# A minibinder against a SnoaL-like domain-containing protein

The target was a SnoaL-like domain-containing protein. Its site spanned helices, strands and loops, with aromatic and aliphatic side chains bordered by acidic ones.

Target sequence: MPTMPSRATTEVIHQFNKAFVDHDPDLLIGLVGTDCVMEAIQPAPEGERVEGGGACLAFWQALAEDHATQFEPEQIDIAGDRATIRWRYRFGAGETDYVRGVNLMRVADGVIVEALGYSKTPASEAVPLATTIGA

Starting binder, 81 residues: NRSEERAEVFFLAMELIFEMVLFETRIRNSRLTPRRIRYLLRRLEEIMQEFRELRRRGAELEDFQEALRELLELQREFDRQ

Folding the sequences together gives this model.
Amino acid sequence: MPTMPSRATTEVIHQFNKAFVDHDPDLLIGLVGTDCVMEAIQPAPEGERVEGGGACLAFWQALAEDHATQFEPEQIDIAGDRATIRWRYRFGAGETDYVRGVNLMRVADGVIVEALGYSKTPASEAVPLATTIGA
Amino acid sequence: NRSEERAEVFFLAMELIFEMVLFETRIRNSRLTPRRIRYLLRRLEEIMQEFRELRRRGAELEDFQEALRELLELQREFDRQ
Repeated sequence: MPTMPSRATTEVIHQFNKAFVDHDPDLLIGLVGTDCVMEAIQPAPEGERVEGGGACLAFWQALAEDHATQFEPEQIDIAGDRATIRWRYRFGAGETDYVRGVNLMRVADGVIVEALGYSKTPASEAVPLATTIGA
Repeated sequence: NRSEERAEVFFLAMELIFEMVLFETRIRNSRLTPRRIRYLLRRLEEIMQEFRELRRRGAELEDFQEALRELLELQREFDRQ
């Protein structure tokens, strides 16, 4: 097996995702770098930017505590110090009551230092694609 | 319709969480007196508690729009400092 980095990126990302899956904000303590930056999935076009580990931690803890939504990781791809997290956030009991998105993560020295969020466009803002039906 | 409105609630709720966290940071990093900072943080906590209640009871989009208006009003009060 290849040698894993000190506090492996896989371990950091797994614990990060677990905080949201389990609604356990305490799992995030110690995972966020002092100079961490993140970009939220909204608003267009850039997404709101948060700079600083304290603010990033506070946002992620508030999100983890929110039982009105349920985080569902779909796939995690790790490449060195970077990870791609494909996810769903379920907002209702219906089979399609979710938003799909992706987080582009960077880990350095065993802590998260960058998280860039993107999501699928809501249906009300969708641009017609190859599925335009006589429209 | 219901699913679309629930999605709208999801995005607005995320916006509210984000804005409340950013505003808390702005208050704590301001040059206001500690007493004024504590007052504003208490007002913000009241809005955050209202938000959590709205989430717990599955409130409607209009309720979250009202919470956003309350937050924006407090932000304007802060900006006038």

All structures and outcomes described here were predicted by computation, and none was measured in the laboratory.

At the start, the binder's first helix lay across the target's Phe91, Val99, Leu63 and Phe59, while its second helix reached the target's Asp66.

## The Phe91 and Asp66 loops of the target

Introduced into the binder in round 1, Ala7→Leu improved the predicted affinity. This first-helix position kept its contact with the target's Phe91 and now reached Pro122, probably because the longer side chain covered more nonpolar surface. The variant became the running best.

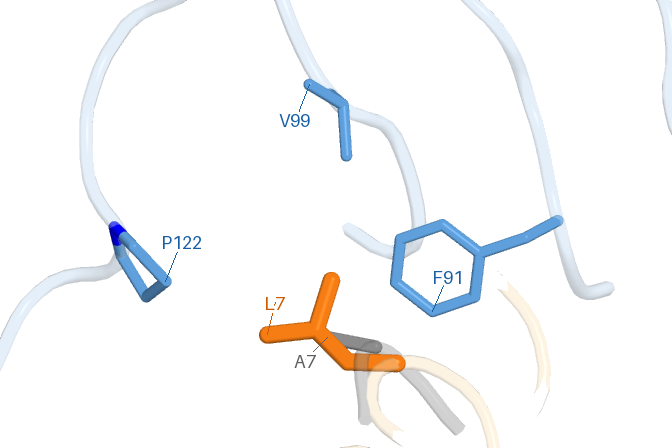
Ala7→Leu beside the target's Phe91, Val99 and Pro122, with the old side chain in gray, the new one in orange and target residues in blue. Each close-up shows one of several predicted models, with close polar atoms joined by dashes; some don't hold up in repeat predictions, and the text doesn't count them.

When Arg55→Tyr was made in round 2, the computed affinity fell sharply. The arginine, on the binder's second helix, had formed a salt bridge with the target's Asp66, which neutral tyrosine could not replace. That loss may explain why the variant could not be placed reliably on the target. Arginine stayed.

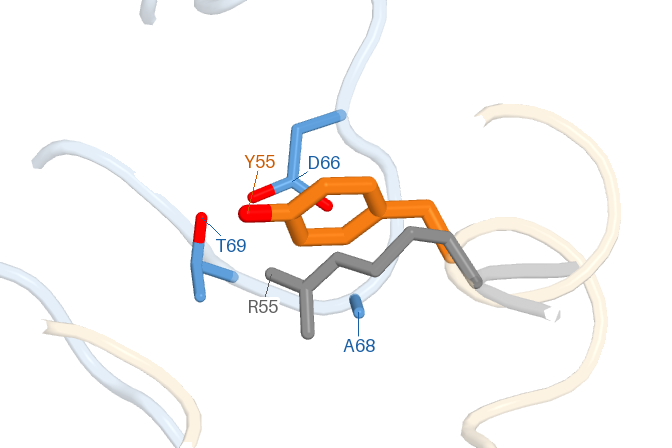
Arg55→Tyr with the target's Asp66, Ala68 and Thr69.

## Along the binder's first helix

In round 3, the modelled affinity of the Phe18→Ala + Asp63→Glu variant was higher than that of the running best. The binder's Phe18 had rested against the target's Met38, Ala40, Glu48, Val50 and Phe59. Alanine kept only Glu48 and Phe59, but the binder's Met14 gained the target's Ile41, so removing the ring may have let the helix settle. Binder position 63, on the third helix, made no lasting contact in either form. Both changes were carried forward, their effects unseparated.

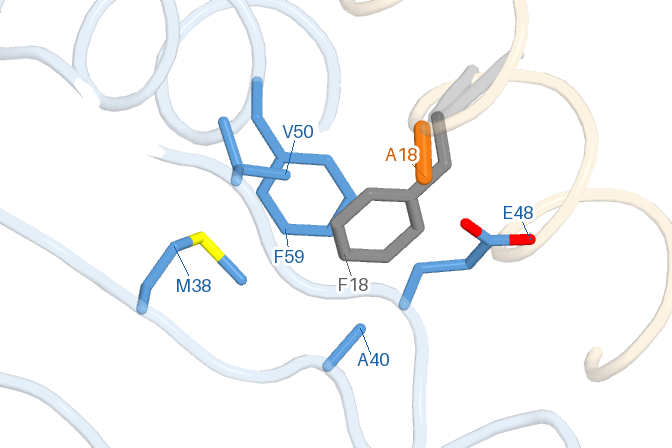
Phe18→Ala with the target's Met38, Ala40, Glu48, Val50 and Phe59.

Predicted binding by the Arg6→Leu + Phe11→Leu + Glu19→Lys variant surpassed that of the running best in round 4. The binder's Leu6 stayed against the target's Phe91 but gave up the salt bridge to Asp97. Its Leu11 kept the target's Gln42 and traded Ile41 and Val99 for Pro122. At binder position 19, a negative charge near the target's Glu48 became a salt bridge partner for it. That reversal plausibly helped, although this round did not isolate it. All three changes were kept.

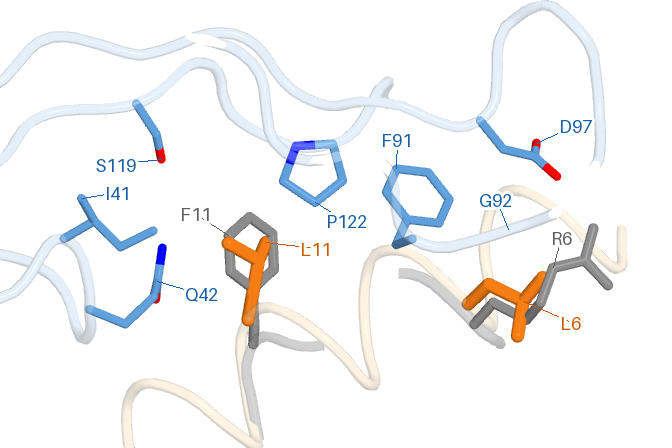
Phe11→Leu and Arg6→Leu with target residues including Ile41, Gln42, Phe91, Asp97 and Pro122.

Val21→Ala, applied in round 5, yielded a binder predicted to be about equivalent to the running best. Alanine still touched the target's Phe59 but lost Ala55 and Ala58, suggesting that those contacts added little. Valine was retained.

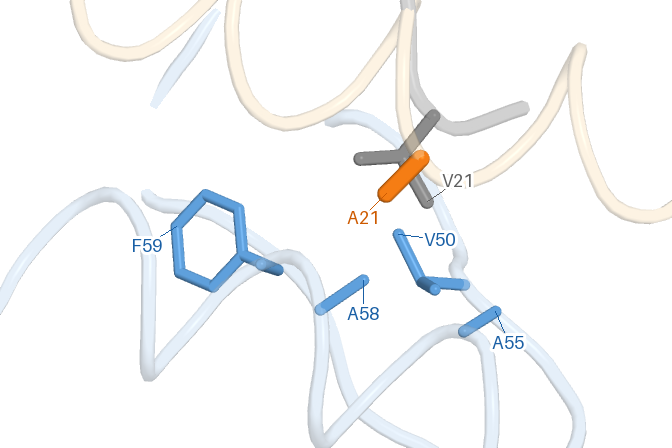
Val21→Ala with the target's Val50, Ala55, Ala58 and Phe59.

In round 6, Leu7→Glu + Ile17→Met was predicted to strengthen binding. Like leucine, the binder's Glu7 lay against the target's Phe91, Val99 and Pro122. It also reached Ala123 and formed hydrogen bonds to the target's backbone at Ala123 and Ser124, and to the Ser124 side chain. Glutamate can do both jobs because a nonpolar stem carries its carboxylate. The binder's Met17 kept the target's Phe59 and added Ala62 and Leu63.

Elsewhere, the binder's Glu8 met the target's Ser124, its Glu4 no longer sat near the target's like-charged Glu125, and its Met14 lost the target's Ile41. Either change could have driven the gain, and both entered the running best.

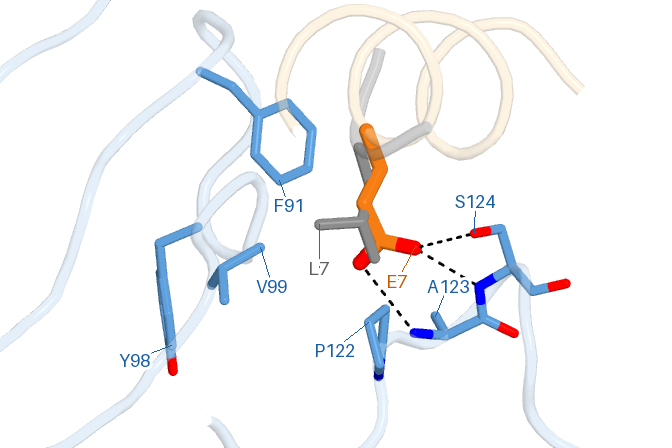
Leu7→Glu with the target's Phe91, Tyr98, Val99, Pro122, Ala123 and Ser124.

Introduced together in round 7, Ser3→Thr + Glu15→Leu roughly conserved the predicted affinity. The binder took a different pose, in which its position 3 lost the hydrogen bond to the target's Asp97. Its position 15 left the target's Pro43 and like-charged Glu48 for Ala62. The contacts did not explain why such different arrangements fared alike, and neither change was kept.

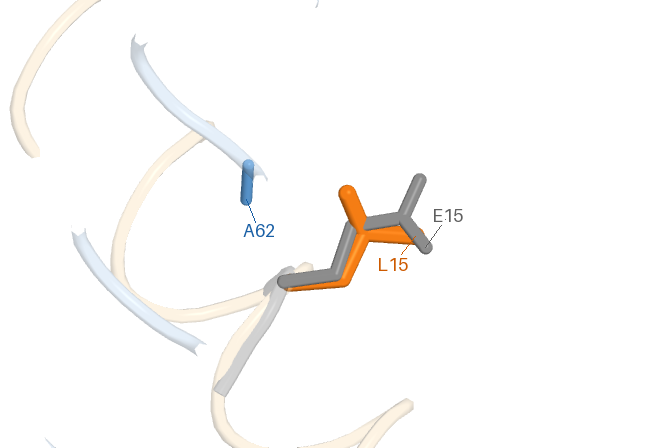
Glu15→Leu with the target's Ala62, the old binder overlaid on the new pose.

With Ser3→Glu + Leu6→Tyr + Phe10→Pro in round 8, the computed affinity slipped. The binder's Phe10 had nestled among the target's Thr69, Tyr89, Phe91 and Val99, while its Ser3 and Leu6 had engaged the target's Asp97 and Phe91, respectively. The pose changed, and none of the replacements held a stable contact. Proline removed an aromatic ring and tends to disrupt helices, making it a likely but unproven cause. The set was dropped.

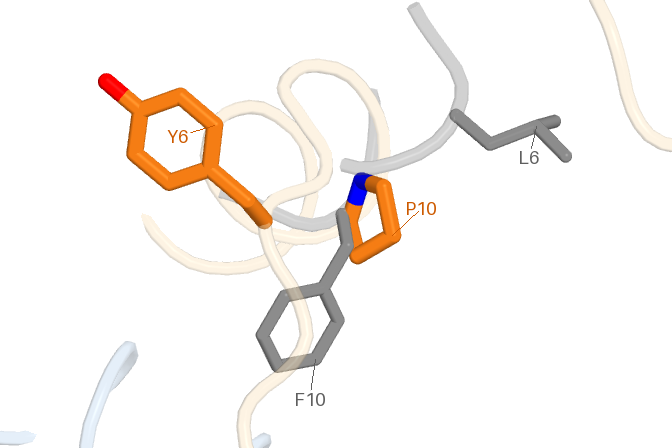
Phe10→Pro and Leu6→Tyr, with the old binder overlaid on the new pose and no target residue near enough to draw.

In round 9, the modelled affinity of the Met14→Leu + Lys19→Ile variant was lower than that of the running best. The binder's Leu14 kept the target's Leu63 and added Ile41, and its Met17 gained the target's Asp66. Its Ile19, however, lost all contact with the target's Glu48. The missing salt bridge may have outweighed the added packing, and both changes were discarded.

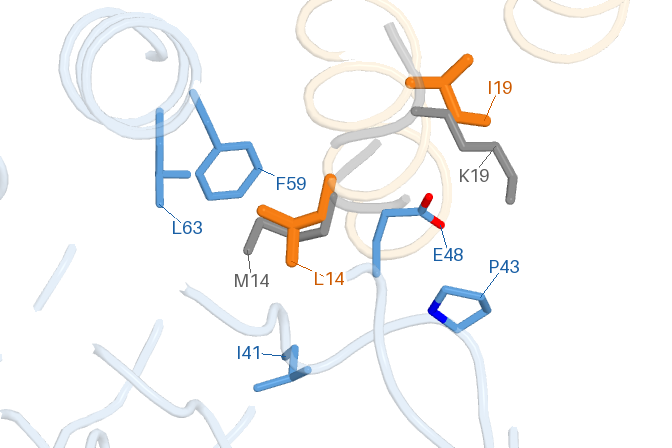
Met14→Leu and Lys19→Ile with the target's Ile41, Pro43, Glu48, Phe59 and Leu63.

Predicted binding by the Glu8→Tyr + Phe10→Leu variant trailed far behind that of the running best in round 10. The binder's Glu8 had touched the target's Ser124, and its Phe10 had occupied the patch around the target's Tyr89 and Phe91. No dependable pose emerged, so new contacts could not be assigned. Leucine may have filled that patch poorly, though the tyrosine could also have been responsible. Neither was adopted.

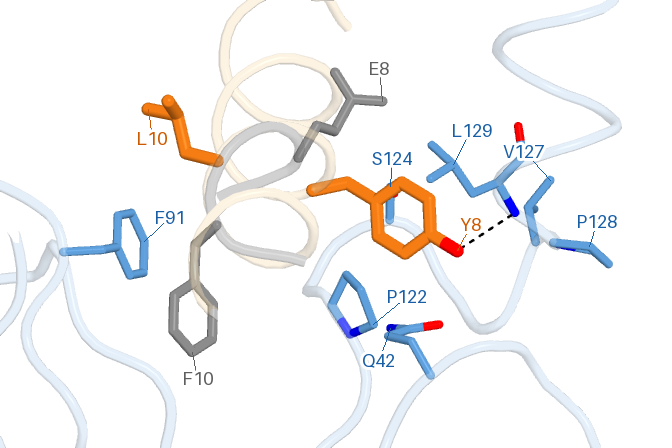
Phe10→Leu and Glu8→Tyr with target residues including Gln42, Phe91, Pro122 and Ser124.

## The binder's third helix

Leu72→Met, applied in round 11, yielded a design expected to bind about as well as the running best. Neither side chain consistently touched the target, which fitted the neutral result. Leucine remained.

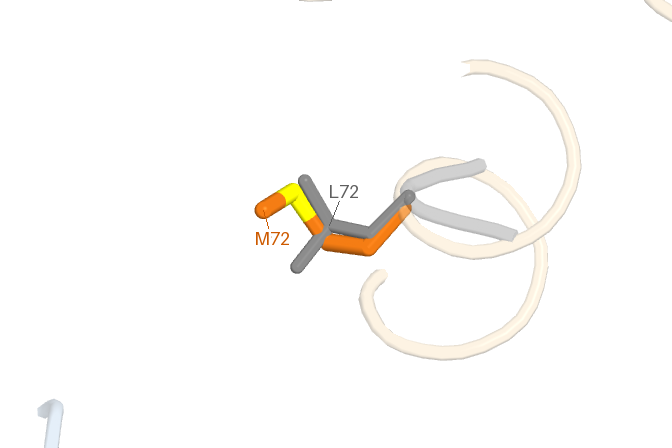
Leu72→Met, with no target residue near enough to draw.

## Around the target's Glu48, Phe59 and Leu63

In round 12, Lys19→Gln was predicted to weaken binding. A hydrogen bond to the target's Glu48 replaced lysine's packing and salt bridge. Together with the glutamate and isoleucine variants, this single change suggested that positive charge mattered here more than polarity alone. Lysine was kept.

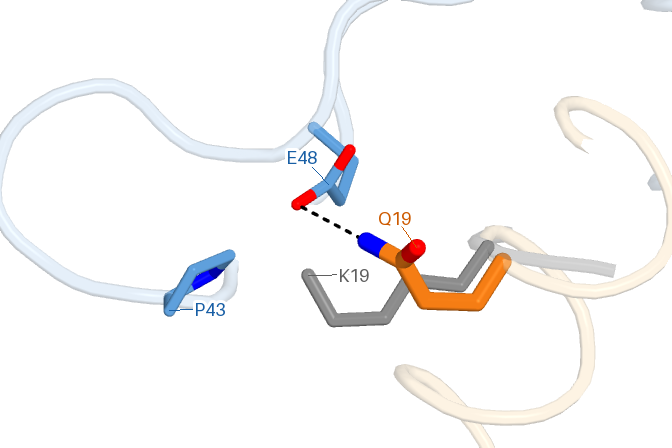
Lys19→Gln with the target's Pro43 and Glu48.

Introduced alone in round 13, Met14→Gln severely compromised the predicted affinity. Methionine had leaned on the target's Leu63, whereas glutamine met Ala55 and Ala58 in a shifted pose. The binder's Glu15 also moved away from the target's like-charged Glu48, without rescuing the design. A polar amide probably suited the nonpolar surface around Leu63 poorly, and the change was rejected.

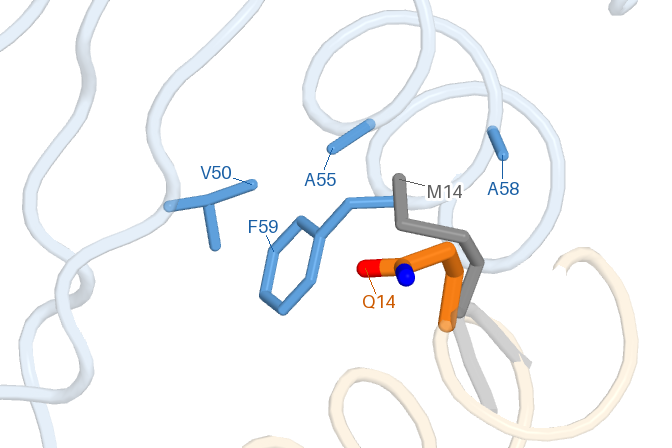
Met14→Gln with the target's Val50, Ala55, Ala58 and Phe59, the old binder overlaid on the new pose.

When Ala18→Asn + Thr25→Trp was made in round 14, the computed affinity dropped steeply. The binder's Asn18 touched the target's Glu48 and Phe59, as alanine had. Its Trp25 lay on the target's Gly54 and Ala55, where threonine had only grazed Ala55. Meanwhile, the binder's Lys19 stopped packing against the target's Glu48, and its Glu15 was no longer near that residue. Added bulk at either changed position may have disturbed the seating of the helix. Neither change was carried forward.

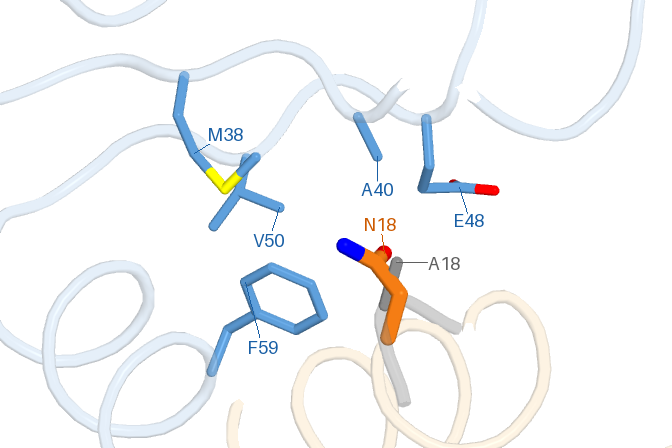
Ala18→Asn with the target's Met38, Ala40, Glu48, Val50 and Phe59.

In round 15, the modelled affinity of the Leu22→Val variant was higher than that of the running best. Valine kept the target's Val50 but lost Glu48, and the binder's Glu15 no longer lay close to that acidic residue. The shorter side chain may have eased crowding and repulsion along this target strand. The variant became the running best.

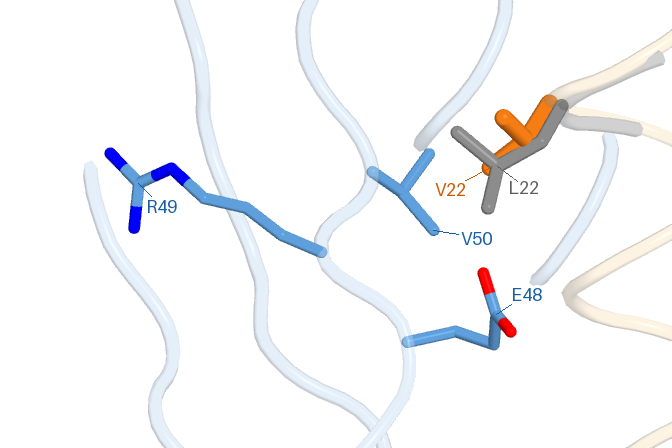
Leu22→Val with the target's Glu48, Arg49 and Val50.

## The target's Pro122 loop and other loop contacts

In round 16, Leu6→Met + Glu7→Asp was predicted to weaken binding. The binder adopted another pose, with neither new residue reliably touching the target. Binder position 6 lost the target's Phe91, and position 7 lost both its packing and its hydrogen bonds to the target's Ala123 and Ser124. Aspartate may have been too short to span that distance, although it was not tested alone. The pair was set aside.

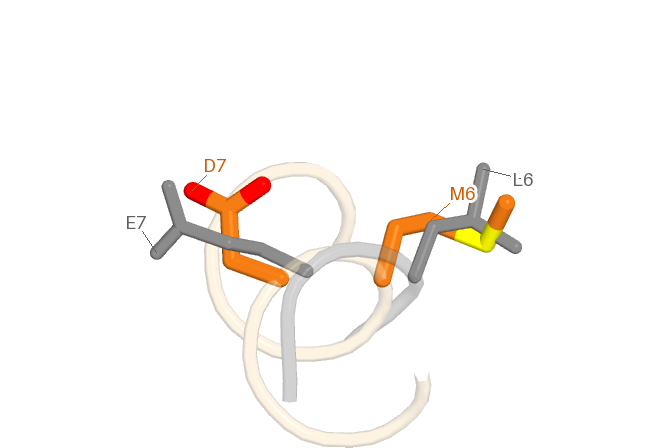
Glu7→Asp and Leu6→Met, with the old binder overlaid on the new pose and no target residue near enough to draw.

Introduced in round 17, Leu11→Glu + Glu15→Gln + Arg55→Glu compromised the predicted affinity. In a different pose, binder position 11 lost the target's Gln42 and Pro122, position 15 moved from the target's Pro43 to Ala62, and position 55 lost its salt bridge to the target's Asp66. New carboxylates in place of a nonpolar contact and a positive charge could each have hurt. None of the changes was kept.

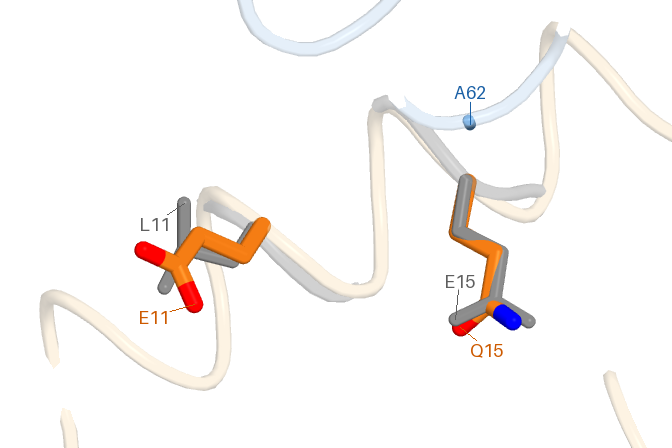
Leu11→Glu and Glu15→Gln with the target's Ala62, the old binder overlaid on the new pose.

## The whole interface

The best design overall came from round 15 and was predicted to bind far better than the starting binder. It carried Arg6→Leu + Ala7→Glu + Phe11→Leu + Ile17→Met + Phe18→Ala + Glu19→Lys + Leu22→Val + Asp63→Glu.

Final sequence: NRSEELEEVFLLAMELMAKMVVFETRIRNSRLTPRRIRYLLRRLEEIMQEFRELRRRGAELEEFQEALRELLELQREFDRQ

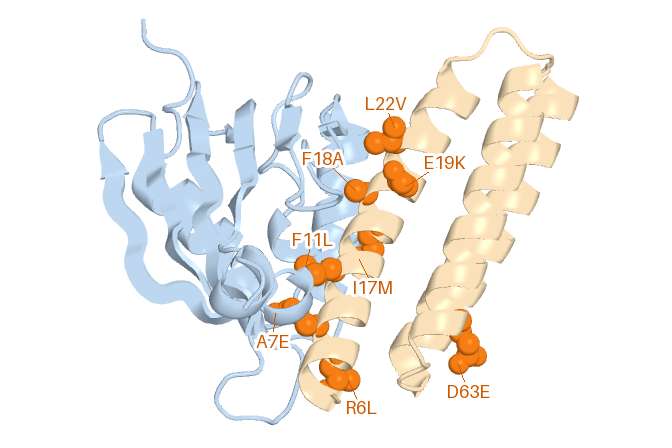
The final complex, with the target in pale blue, the binder in pale orange and side chains that differ from the start as orange spheres.

The predictions favored a binder whose first helix presented a largely nonpolar face. Its Phe10 sat against the target's Tyr89 and Phe91, its Met14 and Met17 against the target's Leu63, and its Leu6 and Leu11 against the target's Phe91 and Pro122, respectively. Smaller side chains were favored near the target's Glu48 and Val50, namely valine at binder position 22 and probably alanine at 18.

Around this face, the favored polar residues were the binder's Lys19 opposite the target's Glu48, its Arg55 opposite the target's Asp66, and its Glu7 reaching the target's Ala123 and Ser124. Single changes supported the binder's Met14, Lys19, Val22 and Arg55, while the other preferences rested on combined changes. Binder positions 21 and 72 tolerated the substitutions tried.

The predictions argued against removing the positive charge at binder position 19 or 55, or placing a polar amide at 14. Less certainly, they also disfavored losing the ring at 10, shortening the glutamate at 7, and adding bulk at 18 or 25.